A lone tryptophan sat on a strand at one side of the binding site, surrounded by charged residues and next to helices rich in glutamate. The site belonged to the protein with UniProt accession O58714, and the binders compared here were variants of an antibody Fv. Every structure and binding outcome below was predicted by computer, not measured.

Target: MRVDLNSDLGESFGRYKLGLDEEVMKYITSANVACGWHAGDPLVMRKTVRLAKENDVQVGAHPGYPDLMGFGRRYMKLTPEEARNYILYQVGALYAFAKAEGLELQHVKPHGALYNAMVKEEDLARAVIEGILDFDKDLILVTLSNSRVADIAEEMGLKVAHEVFADRAYNPDGTLVPRGRPGAVIEDKEEIAERVISMVKDGGIRAINGEWVDLKVDTICVHGDNPKAVEITSYIRKVLEEEGVKIVPMKEFI

Starting design: VH: EVQLLESGGGLVQPGGSLRLSCAASGFTFRSYAMHWVRQAPGKGLEWVSSIVGRGNKTYYADSVKGRFTISRDNSKNTLYLQMNSLRAEDTAVYYCAKDLRYLSSGYFDYWGQGTTVTVSS VL: QAVLTQPASLSASPGASASLTCTLRSGINVGTYQIYWYQQKPGSPPQYLLRYKSDSDKQQGSGVPSRFSGSKDASANAGILLISGLQSEDEADYYCMIWHDSAWVFGGGTKLTVL

This is the structural model for those sequences.
């Protein structure tokens, strides 16, 4: 059994610091590096790519809505042409820093409201996938496990990594319970560990209402926002290794 | 082949204690949740307790909470039930059961033959 | 009040069908539960048969004949085990089970007699 661990990084900008990138980088296999639209800037992008190189972590673009003030978490209506070219621009911008460090990009993981909107809007999903294909057809799209987005990407010839969230409650239909609802976020590290083992070994999890949800598990989203999040990430890695799961970059098996 | 063998049953006085064991073989023990289910003479099935594969989450029927403790030793492939403050109504055959999954799925795919506990003065 | 109620006994002829009910108490709704079914023959431990949530979300136990099936009667707030083409070896005790309030709960069981 094998799985990738991914985390969102490079989310500082200017004099503002967000997250514990240096700490979480020790425990992950794939870094989703902010592309300067929802977070990050050219200096942060270069520094984050270099940090990933130093830790032997694969680099992917983390493109989002052009919404620094809202951290890319507010829905923005885009035309298909806008979505396609916003993705191409952001992936290309991050690639410049990867190339400067002698690296290639592994993947693209959309950020925040864009990630969630793609699950609901097929035309948006197609446009984002087209933007990725315009850049490089060998990139891997990271998207919600067993989603319609994953199916569309495969139909269009783009590689897909199915992503799961051990710290988020699921609806019976496989979507995530919105944050802010009771029970939507799991914070107890032992509960998170049991959930991640079930996702990998049982191929699923119980939804918030007790129904079983089947999950395809290529990558697990982990966090580095603060010391507690880093502790949980470290624990997830430790527990998976103890259970005989190989933790390797998604490019090794996708 | 999967095998589950319960032991440790016997006659005990009310207020006494017993420890049941279930020796498991033929599967990767730590990867599956385990259960205790009991059946009083001439009566139906009653779920008693469950434990996840690593042993760090446990569940109990209300009738046994505070008196019974489920545990497992994954190095010995053995499931345990420590029963304290026993009562006449605890008299039953106790079955060890394997879950299909690491977290309990309700699919108890293999059962032992049971061990008998009799609580009587 | 018991969480699950099953009739104590049911008789049916060989080749006929038997419909075994598992009624949830008022205040909980069968529509939101997975209903698990177990068979127990005299002198033996129970054996898993199947679970039923809906026609699109169900599972047959390994080696369990297709003549065993699950359904629900929403108006009666009940899970149903249907056994068609009854055979003499189907004579057994049948239990339903659900996950409720962080506990597995069995029904009282139904003794099926095949005459």
């Amino acid at each position: 059994m094998r799985v990738d661990l991914n985390s969102d990084l490079g989310e500082s900008f200017g004099r503002y610091k967000l997250g514990l990138d240096e700490e979480v980088m020790k425990y992950i296999t794939s870094a989703n590096v902010a592309c300067g639209w929802h977070a990050g800037d050219p200096l942060v992008m270069r520094k984050t790519v270099r940090l990933a190189k130093e830790n032997d972590v694969q680099v992917g673009a983390h493109p989002g809505y052009p919404d620094l003030m809202g951290f890319g978490r507010r829905y923005m209506k885009l035309t298909p042409e806008e979505a396609r070219n916003y993705i191409l621009y952001q992936v290309g911008a991050l690639y410049a820093f990867a190339k400067a460090e002698g690296l290639e990009l592994q993947h693209v993981k959309p950020h925040g409201a864009l990630y969630n909107a793609m699950v609901k809007e097929e035309d948006l999903a197609r446009a984002v996938i087209e933007g990725i294909l315009d850049f490089d057809k060998d990139l891997i799209l990271v998207t919600l496990s067993n989603s319609r987005v994953a199916d569309i990407a495969e139909e269009m010839g783009l590689k897909v990594a199915h992503e799961v969230f051990a710290d988020r409650a699921y609806n019976p239909d496989g979507t995530l319970v919105p944050r802010g609802r009771p029970g939507a976020v799991i914070e107890d590290k032992e509960e998170i560990a049991e959930r991640v083992i079930s996702m990998v070994k049982d191929g699923g999890i119980r939804a918030i209402n007790g129904e079983w949800v089947d999950l395809k598990v290529d990558t697990i989203c982990v966090h580095g926002d603060n010391p507690k999040a880093v502790e949980i990430t470290s624990y997830i890695r430790k527990v998976l290794e103890e259970e005989g799961v190989k933790i390797v970059p998604m490019k090794e098996f996708i | 082949e999967v095998q589950l063998l319960e032991s440790g049953g016997g006659l005990v006085q009310p207020g006494g204690s017993l420890r049941l064991s279930c020796a498991a073989s033929g599967f990767t023990f730590r990867s599956y949740a385990m259960h205790w289910v009991r059946q009083a003479p001439g009566k139906g099935l009653e779920w008693v307790s469950s434990i996840v594969g690593r042993g760090n989450k446990t569940y109990y029927a209300d009738s046994v909470k505070g008196r019974f403790t489920i545990s497992r030793d994954n190095s010995k492939n053995t499931l345990y039930l420590q029963m304290n403050s026993l009562r006449a109504e605890d008299t039953a055959v106790y079955y060890c059961a394997k879950d299909l999954r690491y977290l309990s799925s309700g699919y108890f795919d293999y059962w032992g033959q049971g061990t008998t506990v009799t609580v009587s003065s | 009040q018991a969480v699950l109620t099953q009739p104590a006994s049911l008789s049916a002829s060989p080749g006929a069908s038997a419909s075994l009910t598992c009624t949830l108490r008022s205040g909980i709704n069968v529509g939101t539960y997975q209903i698990y079914w177990y068979q127990q023959k005299p002198g033996s431990p129970p054996q898993y048969l199947l679970r039923y949530k809906s026609d699109s979300d169900k599972q047959q136990g390994s080696g369990v004949p297709s003549r065993f099936s699950g359904s629900k009667d929403a108006s009666a707030n009940a899970g149903i085990l249907l056994i068609s083409g009854l055979q003499s070896e189907d004579e057994a005790d049948y239990y339903c089970m659900i996950w409720h309030d962080s506990a597995w709960v069995f029904g009282g069981g139904t003794k099926l007699t095949v005459l």

Residues were numbered sequentially along each chain, not by an antibody scheme. In the starting model, heavy-chain Arg101 lay against that tryptophan, target Trp212, while heavy-chain Tyr102 and Leu103 rested along a helix. Heavy-chain Arg30 and Arg54 and light-chain Lys53 formed salt bridges with target glutamates. This design served as the first lead.

## Mutant 1: heavy-chain 54 and 102

With asparagine in place of heavy-chain Arg54 and glutamate in place of Tyr102, the modelled interface deteriorated sharply. The arginine had paired with target Glu190 and Glu194, and the tyrosine had lain against Glu194 and Ile197. The mutant could not be placed reliably. Removing a positive charge and adding a negative one probably suited this acidic patch poorly, though neither edit could be blamed alone.

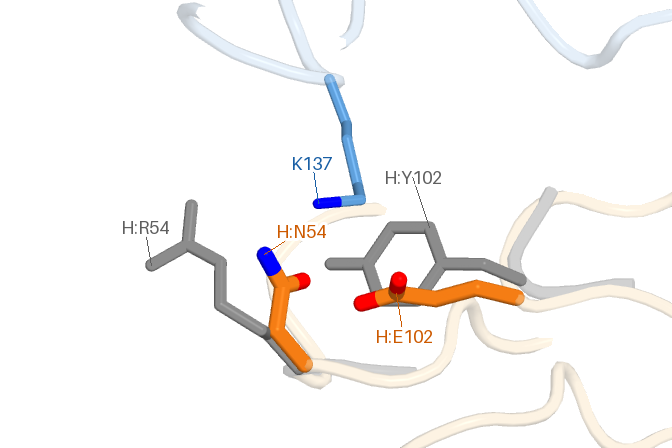
Asparagine and glutamate at heavy-chain 54 and 102, with old side chains in gray, new ones in orange and target Lys137 in blue. Throughout, dashed lines are the polar contacts of just the one model drawn; the text goes by what most predictions agree on, which may be fewer bonds.

## Mutant 2: heavy-chain 31

Glutamate in place of heavy-chain Ser31 made the modelled interface far worse. The serine had hydrogen-bonded to target Lys201, so an acid might have seemed a natural partner, yet no dependable pose emerged. The longer side chain may have fitted badly or carried its charge too near target Glu243.

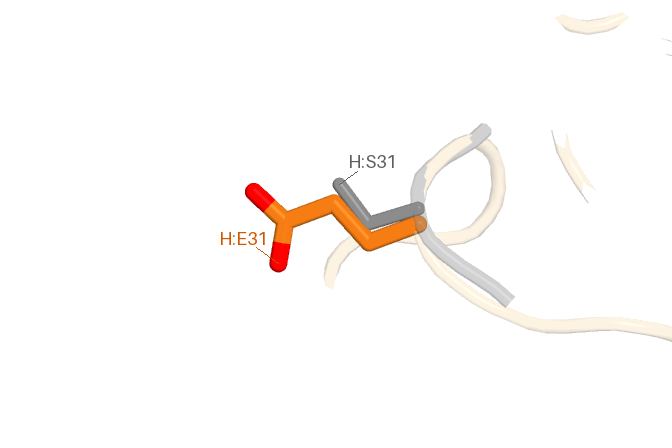
Glutamate in place of heavy-chain Ser31.

## Mutant 3: heavy-chain 31 and 103

Aspartate went in place of heavy-chain Ser31 and tryptophan in place of Leu103, and the modelled interface improved. The aspartate turned the hydrogen bond with target Lys201 into a salt bridge, despite sitting near Glu243. Being shorter than glutamate, it perhaps positioned its charge better. The tryptophan kept the leucine's contacts with target Ser198 and Asp202 and spread onto Glu194 and Arg195. Either edit could have contributed, and both entered the current lead.

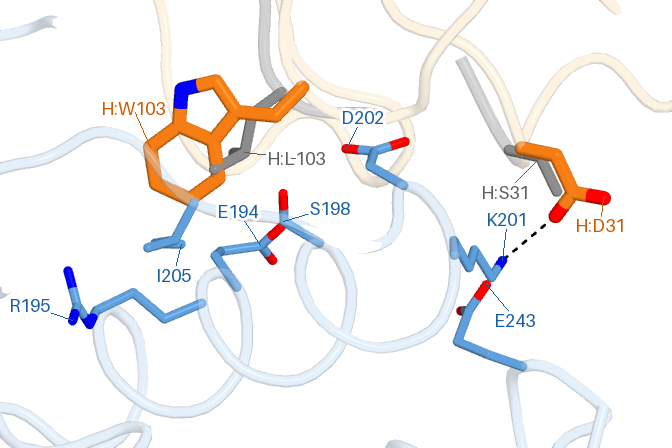
Aspartate and tryptophan at heavy-chain 31 and 103, with target residues including Glu194, Arg195, Ser198, Lys201 and Glu243.

## Mutant 4: heavy-chain 30 and 104

Asparagine in place of heavy-chain Arg30, together with tyrosine in place of Ser104, left the modelled interface about the same. A salt bridge to target Glu243 became a hydrogen bond, and the asparagine's backbone bonded to Lys201. The tyrosine kept the serine's backbone bond to target Arg206 and added packing against it. Gains and losses may have cancelled, and neither edit was kept.

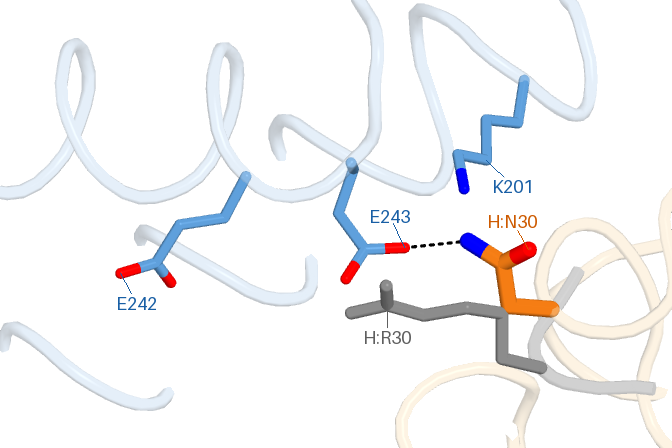
Asparagine in place of heavy-chain Arg30, with target Lys201, Glu242 and Glu243.

## Mutant 5: heavy-chain 52 and 101

This mutant carried alanine in place of heavy-chain Val52 and leucine in place of Arg101, and its modelled interface deteriorated badly. The valine had only grazed target Glu194, whereas the arginine had pressed against Asp202 and Trp212 and formed a salt bridge with Asp214. Losing the arginine seemed the likelier cause, but the edits came together and the resulting pose was uncertain.

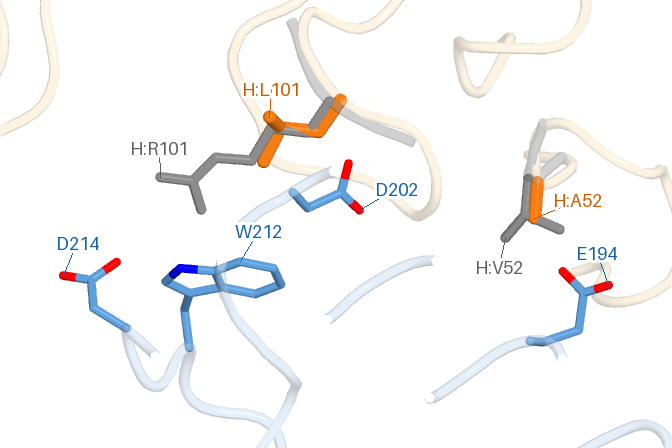
Alanine and leucine at heavy-chain 52 and 101, with target Glu194, Asp202, Trp212 and Asp214.

## Mutant 6: heavy-chain 52 and 56

Serine in place of heavy-chain Val52 and glycine in place of Asn56 improved the modelled interface slightly. The serine hydrogen-bonded to target Glu194, which valine's nonpolar side chain could not do. The glycine gave up the asparagine's packing on that glutamate but bonded to it through the backbone. A better polar fit around Glu194 may have outweighed the loss of the salt bridge between heavy-chain Arg101 and target Asp214. Both edits were carried forward.

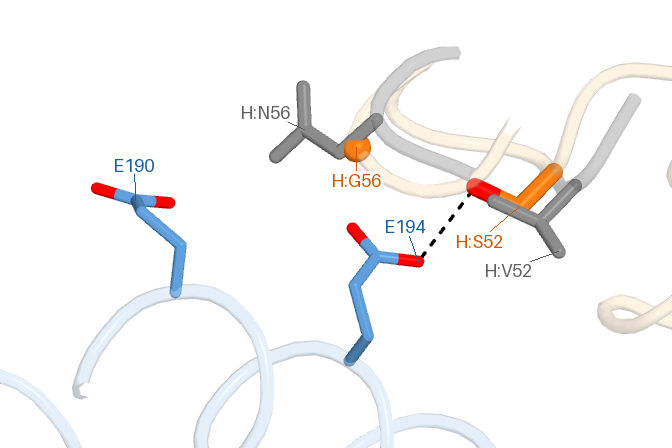
Serine and glycine at heavy-chain 52 and 56, with target Glu190 and Glu194.

## Mutant 7: light-chain 99

Aspartate in place of light-chain Trp99 brought a large deterioration in the modelled interface. The tryptophan had rested against target Arg206, and aromatic rings often pair well with arginine's flat, charged tip. Aspartate could in principle have made a salt bridge, but the mutant found no convincing pose, suggesting that the broad ring mattered more here than an opposite charge.

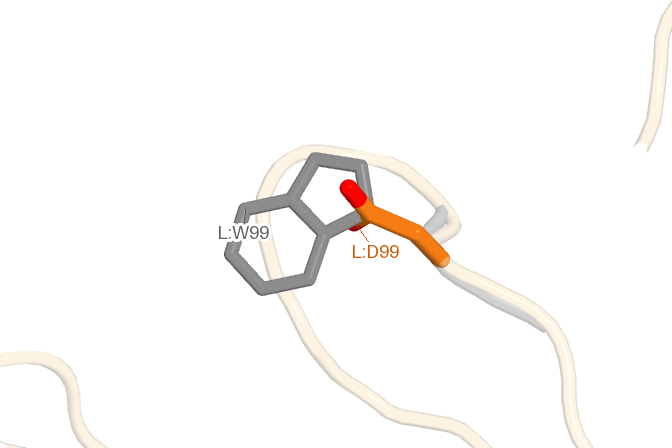
Aspartate in place of light-chain Trp99.

## Mutant 8: heavy-chain 103

With alanine in place of heavy-chain Trp103, the modelled interface hardly changed. Packing against target Ser198 and Trp212 disappeared, while the backbone hydrogen bond to Asp202 survived. The large ring therefore appeared dispensable, hinting that heavy-chain Asp31 had mattered more in mutant 3. The current lead kept its tryptophan.

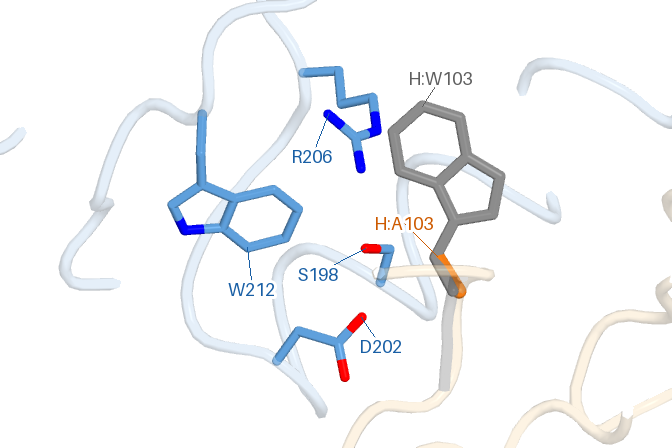
Alanine in place of heavy-chain Trp103, with target Ser198, Asp202, Arg206 and Trp212.

## Mutant 9: light-chain 34

When glutamate stood in place of light-chain Gln34, the modelled interface improved. The glutamine had merely brushed target Trp212, but the glutamate formed a salt bridge with Arg206. The two side chains are almost the same size, so the gain probably came from charge: even this largely acidic site had a basic residue to pair with. The edit joined the current lead.

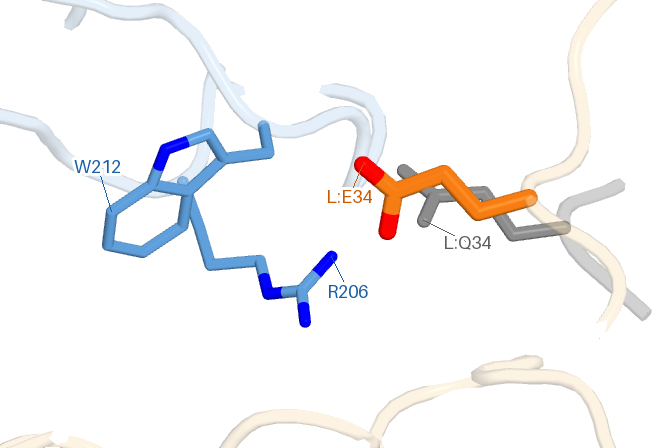
Glutamate in place of light-chain Gln34, with target Arg206 and Trp212.

## Mutant 10: heavy-chain 104

Isoleucine in place of heavy-chain Ser104 caused the modelled interface to deteriorate. Neither residue made more than glancing contact with target Arg206. Elsewhere some packing was gained, but light-chain Trp99 came away from target Arg206 and Gly210, and heavy-chain Arg54 lost a hydrogen bond to target Tyr235. Isoleucine's branching close to the backbone may have disturbed the loop, since the larger tyrosine had been tolerated in mutant 4.

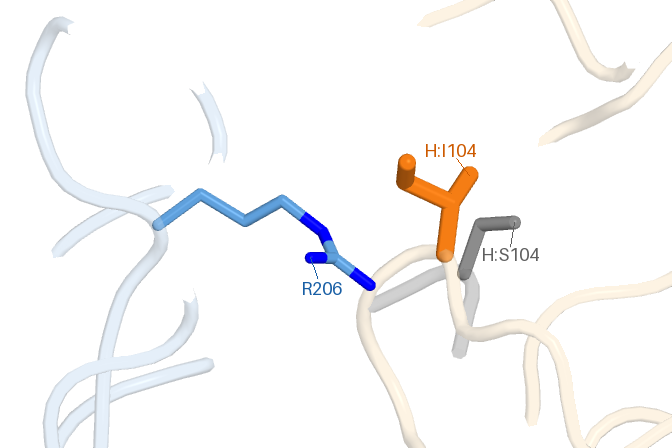
Isoleucine in place of heavy-chain Ser104, with target Arg206.

## Mutant 11: heavy-chain 104 again

Proline in place of heavy-chain Ser104 improved the modelled interface. Like serine, it scarcely reached target Arg206, so direct contact did not explain the result. Its neighbour, heavy-chain Trp103, gained packing against target Glu194 and Trp212, while light-chain Trp99 lost its packing on target Gly210. Proline restricts the backbone and may have held the loop in a favorable shape. This mutant became the current lead.

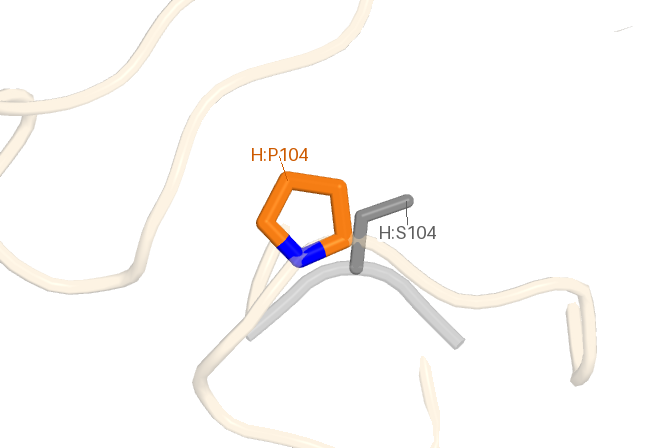
Proline in place of heavy-chain Ser104.

## Mutant 12: heavy-chain 57 and 105

Alanine in place of heavy-chain Lys57 was combined with glutamine in place of Ser105, and the modelled interface deteriorated. The lysine had skirted target Glu191 and Glu194, and the alanine only grazed the latter. The glutamine settled against target Trp212, where serine had just brushed Arg206. New hydrogen bonds appeared elsewhere, but heavy-chain Arg54 lost its packing against target Ile197, Val239 and Glu243. That loss, or the removal of a positive charge near two acids, may have outweighed the gains.

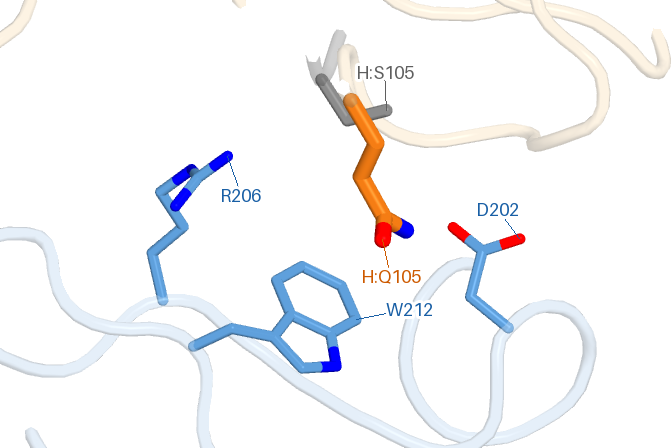
Glutamine in place of heavy-chain Ser105, with target Asp202, Arg206 and Trp212.

## Mutant 13: heavy-chain 101 and 103

With leucine in place of heavy-chain Arg101 and histidine in place of Trp103, the modelled interface deteriorated severely. The arginine had lain against target Asp202 and Trp212, and the tryptophan had covered Glu194, Arg195, Ser198 and Trp212. No trustworthy pose remained for comparison. Alanine had been tolerated at 103, and both mutants with Leu101 fared very poorly, so suspicion again fell on losing the arginine, although that edit was never tested alone.

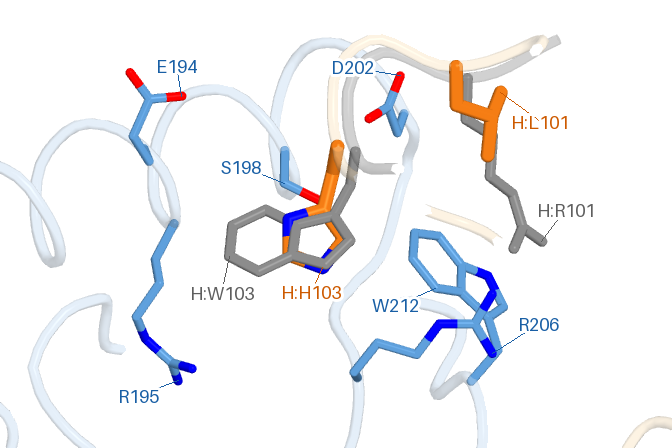
Leucine and histidine at heavy-chain 101 and 103, with target residues including Glu194, Ser198, Asp202 and Trp212.

## Mutant 14: light-chain 32

Histidine in place of light-chain Thr32 left the modelled interface essentially unchanged. Both residues sat at the fringe, just within reach of target Glu211. Contacts gained elsewhere, including a hydrogen bond from light-chain Glu34 to the backbone of target Trp212, brought no clear benefit, and the edit was not kept.

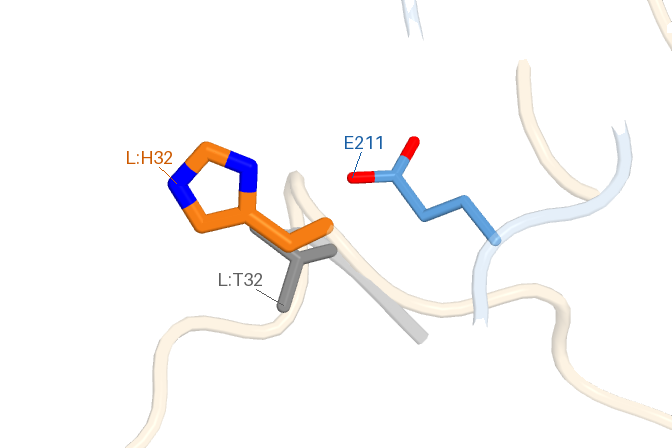
Histidine in place of light-chain Thr32, with target Glu211.

## What the predictions favored

Mutant 11 was the best design overall, with a confidently modelled interface that ranked far above the starting one. It carried heavy-chain Asp31, Ser52, Gly56, Trp103 and Pro104, along with light-chain Glu34.

Final design: VH: EVQLLESGGGLVQPGGSLRLSCAASGFTFRDYAMHWVRQAPGKGLEWVSSISGRGGKTYYADSVKGRFTISRDNSKNTLYLQMNSLRAEDTAVYYCAKDLRYWPSGYFDYWGQGTTVTVSS VL: QAVLTQPASLSASPGASASLTCTLRSGINVGTYEIYWYQQKPGSPPQYLLRYKSDSDKQQGSGVPSRFSGSKDASANAGILLISGLQSEDEADYYCMIWHDSAWVFGGGTKLTVL

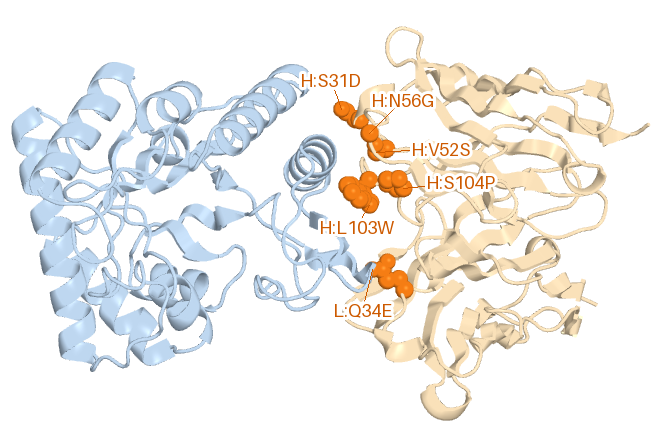
The final complex, with the target in pale blue, the binder in pale orange and side chains that differ from the start as orange spheres.

Along the target's helices, the predictions favored a core of basic and aromatic heavy-chain residues. Arg54 lay across target Ile197 and Val239 and paired with Glu242 and Glu243, Tyr102 ran along the helix from target Glu194 to Lys201, and Arg101 met target Asp202 and Trp212. Their importance was inferred from paired edits. Around them, the preferred heavy chain offered a short acid at 31 to target Lys201 and small hydrogen-bond donors at 52 and 56 to target Glu194. Proline did best at heavy-chain 104, while 103 kept its backbone bond with either a large or a small side chain.

On the strand side, the predictions favored meeting target Arg206 with both a tryptophan at light-chain 99 and a glutamate at light-chain 34, while light-chain Lys53 paired with target Glu211. They argued against leucine at heavy-chain 101, isoleucine at 104, glutamate at 31, and trading the aromatic rings at heavy-chain 102 or light-chain 99 for acids. Added negative charge was favored only where it reached a basic partner without sacrificing an aromatic contact.